User: The target is a DUF86 domain-containing protein from Bacteroidota, and the antibody covers a mostly helical face of it, where greasy side chains sit among charged ones. Numbering runs sequentially along each chain.
Target: MKPDITDFLEDILKYSEMARQVKETTSLDVLNSFSLESLALSKSLEVIGEAVKQIPETTRNNYPEIPWSQIARLRDKLIHHYWNTEMIRLIDIVENYLPDLERVVKQILEDLNAE
Starting antibody, heavy then light: VH: EVQLVESGGGLIQPGGSLRLSCAASGLTLNNPLMSWVRQAPGKGLEWVSVINNLGLTAYADSVKGRFTISRDNSKNTLYLQMNSLRAEDTAVYYCAREGLDSYSWGQGTLVTVSS VL: DIQMTQSPSSLSASVGDRVTITCQASQDISRFVNWYQQKPGKAPKLLIYDADFLQTGVPSRFSGSGSGTDFTFTISSLQPEDIATYYCQQHFVFPETFGQGTRLEIK

Here is the predicted structure of the unmutated complex.
């Protein structure tokens, strides 16, 4: 039995908060190196990418402002371990893409609960 | 929609310095990932540098130690400080905003390094 | 650094022809290749992102395919306005390197 979409939406929110907390509480030198913190950030974005793949196309089409396909592919980008290079992009994703994704996911959850 | 406008290009002697500016408008994301890309006359595109919202940078080997990318987020402006200029630095310099969902380019500014 | 080897360097074709341009990466870059069109005196324009996704507003005659190291860009039926230089770019890791370009001309 597949998990329902609510589980994937909640995973997105959970791992987005972890990614934000790691970015906010970790010095740039530690984050830009091979560390527990950089691995946690990478893993969080990987899980977010996997969860986004499970959201139906019909639902994603209601929010064309979100780059769903590119977010879903984060795992594929994260298979390379050049941490300083990857952190430049991963930090940009946390700062500039996760806030809108969180807002939309909260709206989707709210809509599902109102049914 | 994003608009990017470069300025500061011109004619300079070898060994000289120039500072390029890129004014960004229409950006709805905080502190986007920004790049410089150049194109020598009649030649292909060459990536030069990137900067993220926390000031992490990367440079092409051909410009390391001579060029410095920076940004002023309060003015929504990207800079490229070019020192120790060489004839091979002659190019149109494009400012670019790189996102998961887009890759926006300015119209470019010409830098000519010649005696 | 990842090198992108683009071929051919120039190409001449007739209106209506199918045009194919290839790009080879020096290492596995998954599907993280973009294709750009650049007309004389203009900035590059993104046509295809992530190997096969057509950018909004780009005509459907443009397409891309490939993964790993070998990538293909195709114009299914060449139009006169497609005269341009075309570039591939990897965006897997920095530096985000470009192919050498392919100049496309109409016979």
């Amino acid at each position: 039995m597949k998990p329902d979409i609510t589980d994937f939406l909640e995973d997105i929110l959970k791992y987005s908060e972890m990614a934000r907390q790691v970015k906010e509480t970790t010095s740039l030198d530690v984050l830009n190196s091979f560390s527990l913190e950089s691995l946690a950030l990478s893993k969080s974005l990987e899980v977010i990418g996997e969860a986004v793949k499970q959201i139906p196309e019909t639902t994603r089409n209601n929010y064309p402002e979100i780059p769903w396909s590119q977010i879903a592919r984060l795992r594929d980008k994260l298979i390379h371990h050049y941490w300083n290079t990857e952190m430049i992009r991963l930090i940009d994703i946390v700062e500039n893409y996760l806030p809108d994704l969180e807002r939309v996911v909260k709206q989707i959850l709210e809509d599902l609960n109102a049914e | 929609e994003v608009q990017l406008v470069e300025s500061g290009g011109g004619l300079i002697q070898p060994g000289g310095s120039l500072r390029l500016s890129c004014a960004a408008s229409g950006l709805t994301l905080n502190n986007p990932l920004m790049s410089w890309v150049r194109q020598a006359p009649g030649k292909g595109l060459e990536w030069v540098s990137v900067i993220n919202n926390l000031g992490l940078t990367a440079y092409a080997d051909s410009v390391k130690g001579r060029f410095t990318i920076s940004r002023d987020n309060s003015k929504n402006t990207l800079y490229l400080q070019m020192n120790s200029l060489r004839a091979e630095d002659t190019a149109v310099y494009y400012c670019a905003r790189e996102g998961l969902d887009s890759y926006s380019w300015g119209q470019g500014t010409l830098v000519t390094v010649s005696s | 650094d990842i090198q992108m080897t683009q071929s051919p360097s120039s190409l001449s074709a007739s209106v209506g022809d199918r045009v194919t341009i290839t790009c080879q990466a020096s290492q596995d870059i998954s599907r993280f290749v973009n294709w750009y069109q650049q007309k004389p005196g203009k900035a590059p324009k993104l046509l295809i992102y992530d190997a096969d996704f057509l950018q909004t507003g780009v005509p459907s005659r443009f397409s891309g395919s490939g993964s790993g190291t070998d990538f293909t860009f195709t114009i299914s039926s060449l139009q006169p306005e497609d005269i341009a230089t075309y570039y591939c770019q990897q965006h897997f890791v920095f530096p985000e390197t470009f192919g050498q370009g392919t100049r496309l001309e109409i016979k």
What does each chain hold at the outset?

Advisor: Everything here, structures and binding outcomes alike, is computed; none of it has been measured. In the starting model, the heavy chain covers the greasy part. Heavy L54 and L56 reach target L28, with I91 beside L54 and M87 and I88 beside L56, while heavy L100 lies against target P67, Q70, I93 and Y97. The light chain faces more charge: light D50 pairs with target R73, and light E96 with target R89.

User: Round one is light F92W. F92, in CDR-L3, rests on target K77 and H80. Is this variant worth pursuing for binding?

Advisor: No, it is predicted to bind worse, so the starting design remains the running best. W92 still covers K77 and H80, and adds H81 through packing and a backbone hydrogen bond. Those gains don't explain the drop. The larger ring may simply fit less well, and nearby light F94 does lose its contact with target T85.

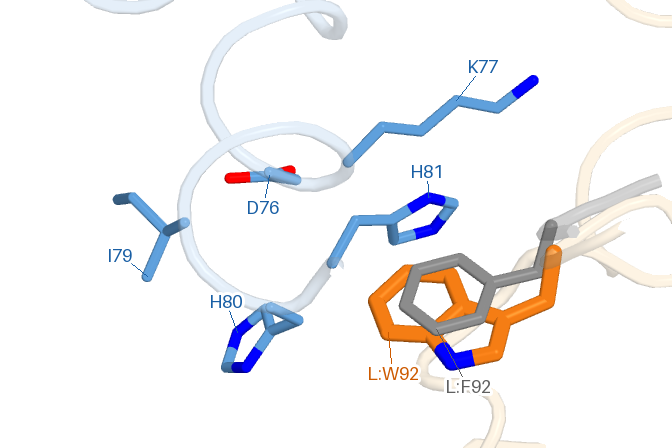
Light F92W, with the old side chain in gray, the new one in orange and target residues D76, K77, I79, H80 and H81 in blue. Only one of the repeated predictions is pictured each time, with dashes for its possible hydrogen bonds; some don't hold up in repeat predictions, and the text doesn't count them.

User: Next, light F94Y. F94, also in CDR-L3, packs against target T85, I88 and R89. Does the mutation improve or worsen predicted binding?

Advisor: It improves it, and Y94 is carried forward. Y94 stays against I88 and R89 but gives up T85. A likely reason is polarity: tyrosine keeps the aromatic ring and adds a hydroxyl, which suits a spot where a greasy residue adjoins a charged one.

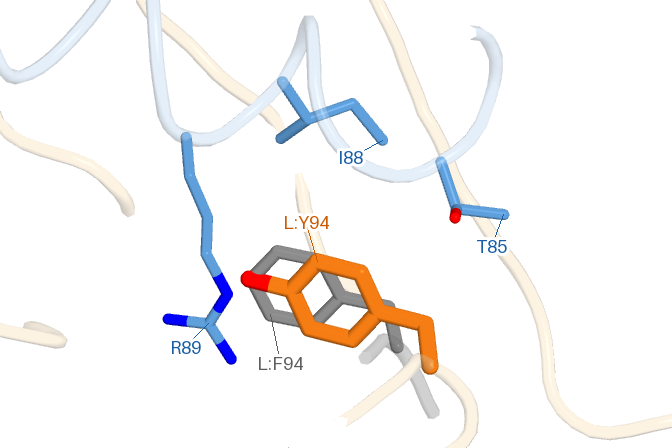
Light F94Y beside target residues T85, I88 and R89.

User: Now light R31H, in CDR-L1. R31 lies along target R73, positive against positive. What is the impact on predicted binding strength?

Advisor: Predicted strength increases, and H31 joins the running best. H31 still packs on R73, probably with less repulsion, since histidine carries much less positive charge than arginine. The neighbours shift too: light D52 now forms a salt bridge with R73, while light D50 swaps its own for a backbone hydrogen bond to the same residue.

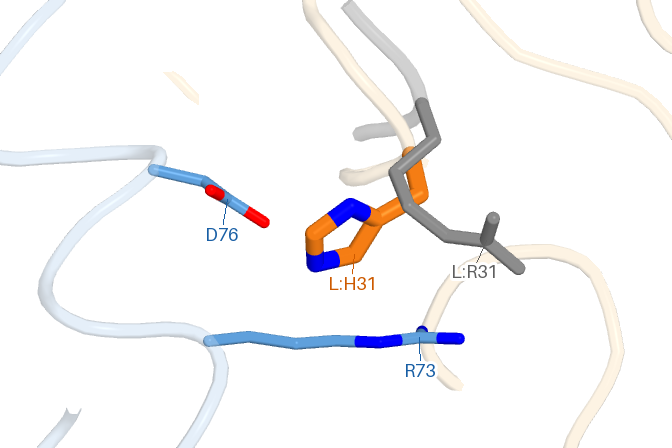
Light R31H beside target residues R73 and D76.

User: On the heavy chain, take L56M in CDR-H2. L56 packs on target L28, N32, M87 and I88. How should this variant rank against the running best?

Advisor: Level with it in the predictions, so L56 stays. M56 keeps L28 and M87 but loses N32 and I88. Methionine is also greasy and of similar size, which may be why the smaller contact set costs nothing visible.

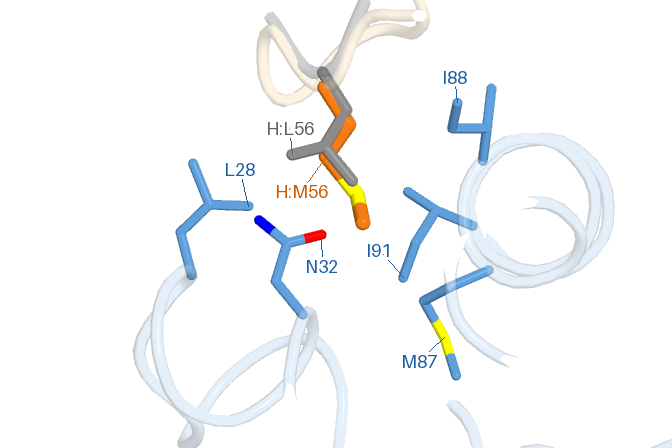
Heavy L56M beside target residues L28, N32, M87, I88 and I91.

User: Back to light 94, with Y94G. In the running best, Y94 packs on target I88 and R89. Would the glycine variant bind less well?

Advisor: Yes, far less well, according to the prediction, and Y94 stays. G94 has no side chain to cover I88 or R89; only a backbone hydrogen bond to target E86 appears. Losing the ring is the likely main cost. Contacts also rearrange on the heavy chain, where N30 lets go of target E95 and L56 of M87.

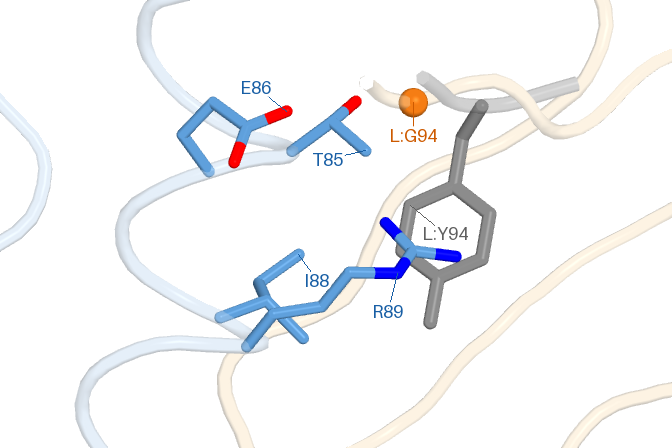
Light Y94G beside target residues T85, E86, I88 and R89.

User: This round combines four mutations: heavy G99A, light F53M, light V93T and light Y94L. G99 only just reaches target Y97, F53 packs on S69 and R73, V93 on H81, and Y94 on I88 and R89. Is the combination worth pursuing for binding?

Advisor: No, it is predicted to bind worse, and none of the four is kept. A99 changes little at Y97, and M53 holds S69 and R73 while adding Q70. T93 trades its packing for a hydrogen bond to target E86. L94 no longer covers I88 or R89. That last loss is a plausible cause, but the four came together, so the blame can't be assigned.

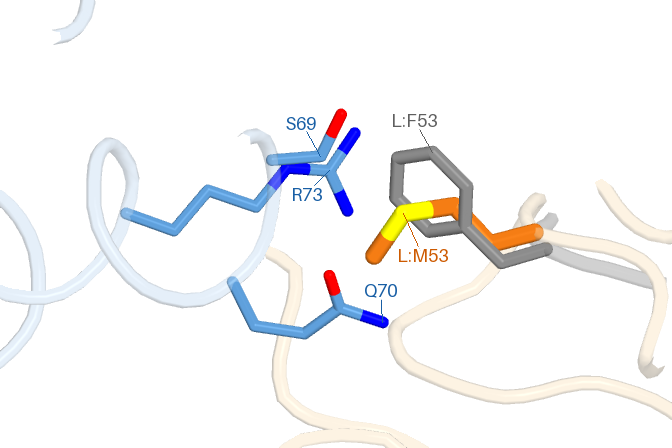
Light F53M, one of the four mutations, beside target residues S69, Q70 and R73.

User: Next is heavy L54A, in CDR-H2. L54 packs on target L28 and I91. Does trimming it improve or worsen predicted binding?

Advisor: Neither; it looks neutral, and L54 stays. A54 still touches L28 but no longer reaches I91, as expected of a shorter side chain. Heavy N53 picks up a hydrogen bond to target E95 as heavy N30 loses its own, which may help balance the account.

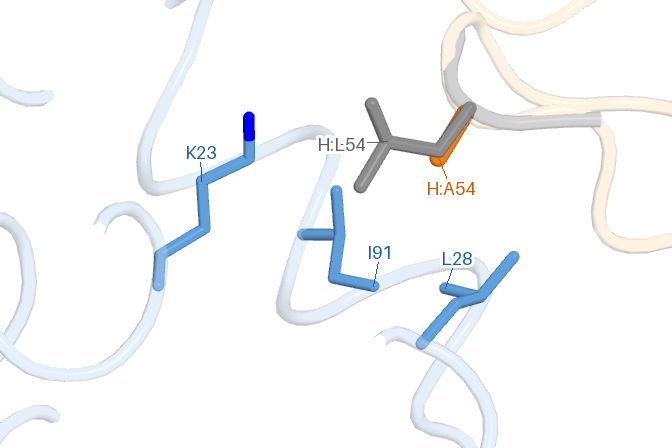
Heavy L54A beside target residues K23, L28 and I91.

User: Then light E96P, in CDR-L3. E96 forms a salt bridge with target R89. What does the mutation do to predicted binding strength?

Advisor: Predicted strength decreases, so E96 is retained. P96 makes no lasting contact with the target. Proline has no charge to offer R89, the likeliest reason for the drop. Light Y94 also comes away from I88 and R89, and light H91 loses a backbone hydrogen bond to R89.

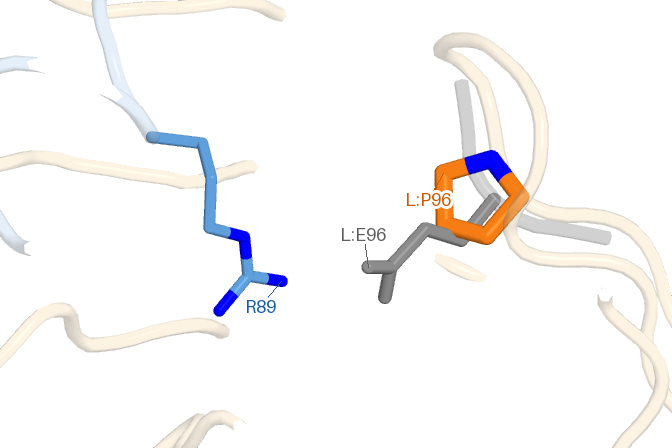
Light E96P beside target residue R89.

User: Another combination: heavy N53G, heavy L56M, light F32N and light D52E. N53 packs on target E95, and L56 on L28, N32, M87 and I88. F32 lies over R73, D76 and K77, and D52 pairs with R73. How does this variant rank against the running best?

Advisor: Above it, by prediction, and all four are carried forward. G53 hardly meets E95. M56 keeps every contact L56 had and adds target L31. N32 replaces ring packing with side-chain hydrogen bonds to K77 and to the backbone of D76, and E52 preserves the salt bridge with R73. Two more salt bridges form, heavy R97 with target D92 and light D50 with target K77. The added polar and charged pairing may explain the gain, but no single mutation can claim it. Heavy L56M had looked neutral alone, in an earlier background.

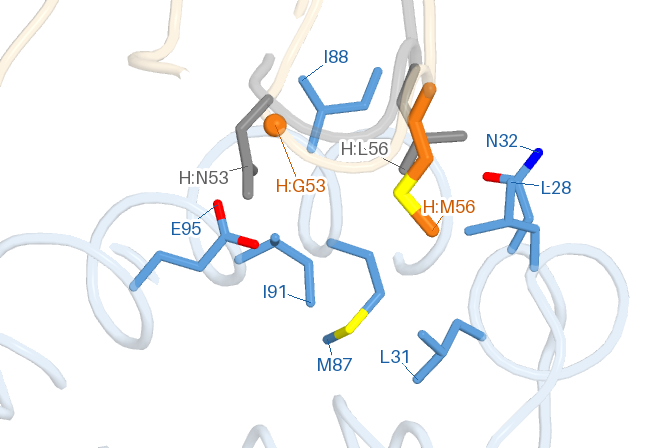
Heavy L56M and N53G, two of the four mutations, beside target residues L28, L31, N32, M87, I88, I91 and E95.

User: Light 94 again, as Y94D. Y94 now packs on target T85, I88 and R89 and hydrogen-bonds to R89. Would aspartate bind less well than the running best?

Advisor: Yes, less well in the prediction, so Y94 stays. D94 does gain a salt bridge with R89, but it gives up the packing on T85 and I88. A small charged group can't replace an aromatic ring there, and light E96 already pairs with R89. The salt bridge from light D50 to K77 disappears as well.

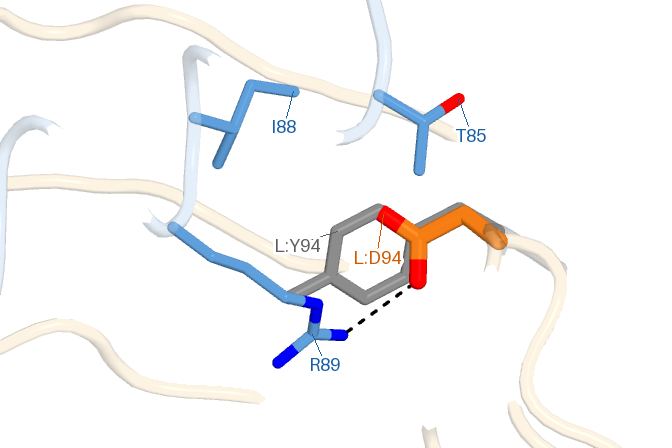
Light Y94D beside target residues T85, I88 and R89.

User: Consider light H31Y. H31 packs on target R73 and hydrogen-bonds to D76. Is it worth pursuing for binding?

Advisor: Not for binding; the prediction is essentially unchanged, and H31 stays. Y31 packs on both R73 and D76, without the hydrogen bond. Both side chains are aromatic rings that can lie along R73 without arginine's full positive charge, which may be why they score alike.

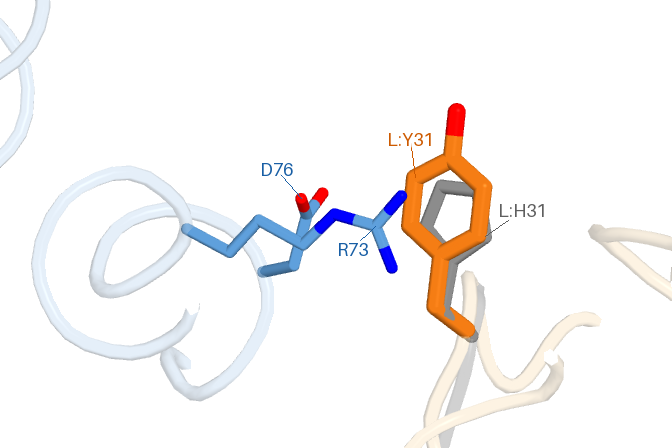
Light H31Y beside target residues R73 and D76.

User: Light H91N, then. H91, in CDR-L3, makes a backbone hydrogen bond to target R89. Does this improve or worsen predicted binding?

Advisor: Neither; it comes out neutral, and H91 is kept. N91 makes the same backbone hydrogen bond, a contact that depends little on the side chain. Some neighbouring contacts do thin out, including the packing of light Y94 on R89, with no visible penalty.

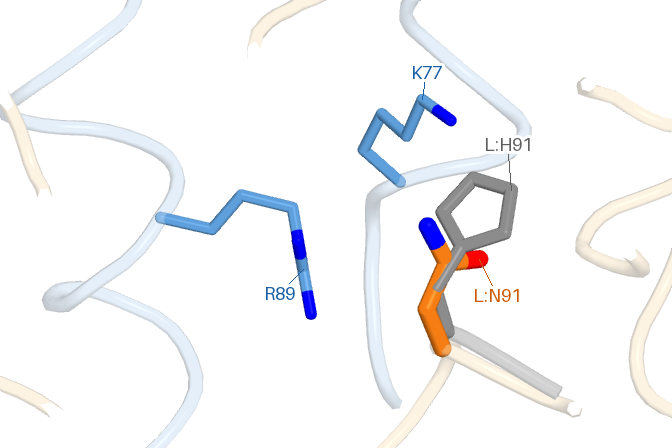
Light H91N beside target residues K77 and R89.

User: On the heavy chain, N52W in CDR-H2. N52 packs on target I88 and I91, and its side chain hydrogen-bonds to the backbone of I88. What is the effect on predicted binding strength?

Advisor: Predicted strength falls sharply, and N52 stays. W52 packs on I88 but loses both the hydrogen bond and I91. Its bulk probably disturbs the loop's fit, since heavy L54 comes off L28 and I91 and heavy V50 comes off I88. New hydrogen bonds elsewhere don't make up for it.

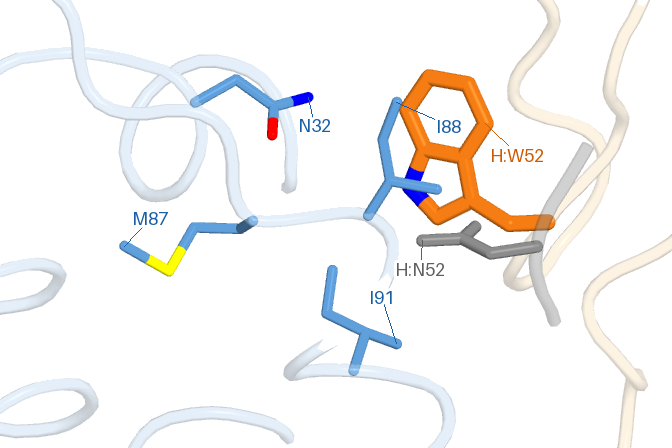
Heavy N52W beside target residues N32, M87, I88 and I91.

User: Light 94 once more, as Y94W. Y94 packs on target T85, I88 and R89, with a hydrogen bond to R89. Where does tryptophan rank against the running best?

Advisor: Level with it, as predicted, so Y94 stays. W94 packs on the same three residues but lacks the hydrogen bond. Like tyrosine, it is a large aromatic with a polar group, which may be what matters most here.

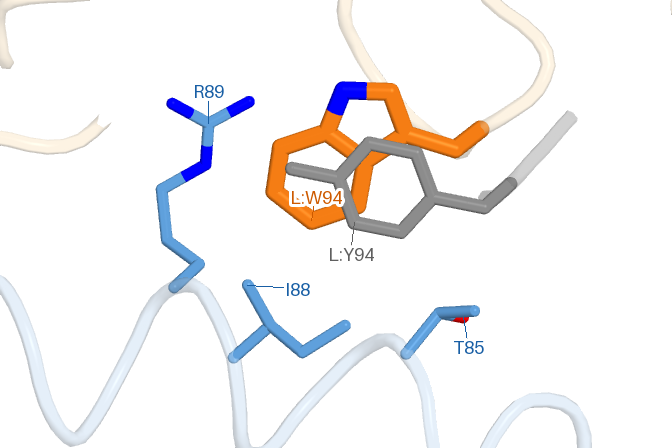
Light Y94W beside target residues T85, I88 and R89.

User: One more combination: heavy P32L, heavy N52M, heavy T57L and light S30M. P32 sits at the edge of target D92 and N96, and T57 at the edge of I88. N52 has its hydrogen bond to the I88 backbone and its packing on I88 and I91. S30 packs on and hydrogen-bonds to D76. Would this variant bind less well than the running best?

Advisor: Yes, far less well, the model predicts, and none of the four is adopted. L32 packs on N96, and M52 spreads over I88, I91, D92 and E95, but L57 finds no stable contact. M52 and M30 both lose their hydrogen bonds, and heavy L54 again leaves L28 and I91. Swapping polar side chains for greasy ones is a reasonable suspect, though the shares can't be separated.

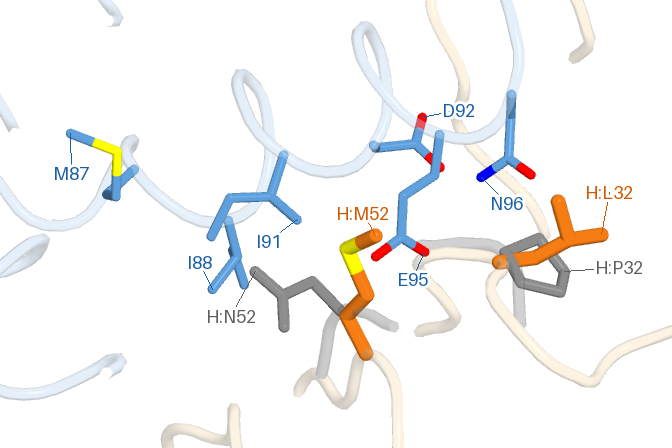
Heavy N52M and P32L, two of the four mutations, beside target residues M87, I88, I91, D92, E95 and N96.

User: So which design stands at the end?

Advisor: The overall best is the running best from the round that brought in heavy G53 and M56 with light N32 and E52, on top of light Y94 and H31. It is predicted to bind far better than the starting design, with a confidently modelled interface.
Final antibody, heavy then light: VH: EVQLVESGGGLIQPGGSLRLSCAASGLTLNNPLMSWVRQAPGKGLEWVSVINGLGMTAYADSVKGRFTISRDNSKNTLYLQMNSLRAEDTAVYYCAREGLDSYSWGQGTLVTVSS VL: DIQMTQSPSSLSASVGDRVTITCQASQDISHNVNWYQQKPGKAPKLLIYDAEFLQTGVPSRFSGSGSGTDFTFTISSLQPEDIATYYCQQHFVYPETFGQGTRLEIK

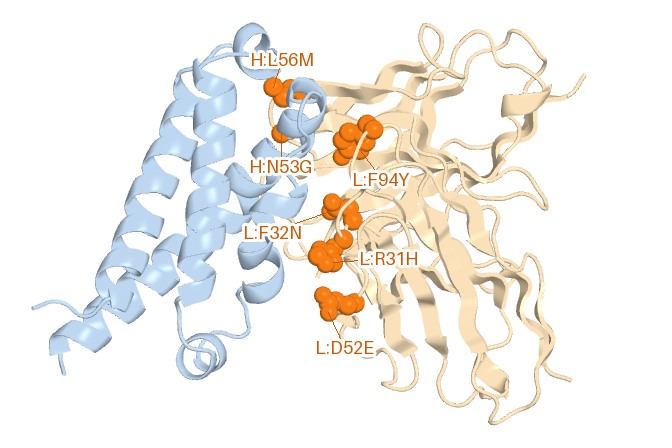
The whole final complex, with the target in pale blue, the binder in pale orange and the side chains that differ from the start as orange spheres.

User: What does this target want from a binder?

Advisor: The predictions favor a large aromatic with a polar group at light 94, over target T85, I88 and R89. Tyrosine and tryptophan rank level, phenylalanine trailed tyrosine, and glycine and aspartate both lost ground. Leucine also fell, but only within a combination.

At light 96 they favor an acid to pair with target R89; proline did worse. At light 31, a ring without arginine's full positive charge suits target R73, and histidine and tyrosine do equally well. Light 92 prefers phenylalanine to tryptophan, while light 91 tolerates asparagine.

On the heavy chain, keep N52, whose small polar side chain bonds to the I88 backbone. Tryptophan there was strongly unfavorable, and methionine appeared in a combination that failed badly. Heavy 56 accepts leucine or methionine against the greasy patch around L28 and M87, and heavy 54 tolerates alanine.

Light N32 and E52 and heavy G53 arrived together with M56, so their separate worth remains open. Heavy L33, E98 and L100 make substantial modelled contacts but were never varied, so keeping them is the cautious choice.

What to avoid, on these predictions, is positive charge facing R73, lost ring packing at light 94, and bulk at heavy 52. A new contact is not enough by itself: several variants gained one and were still predicted to bind worse.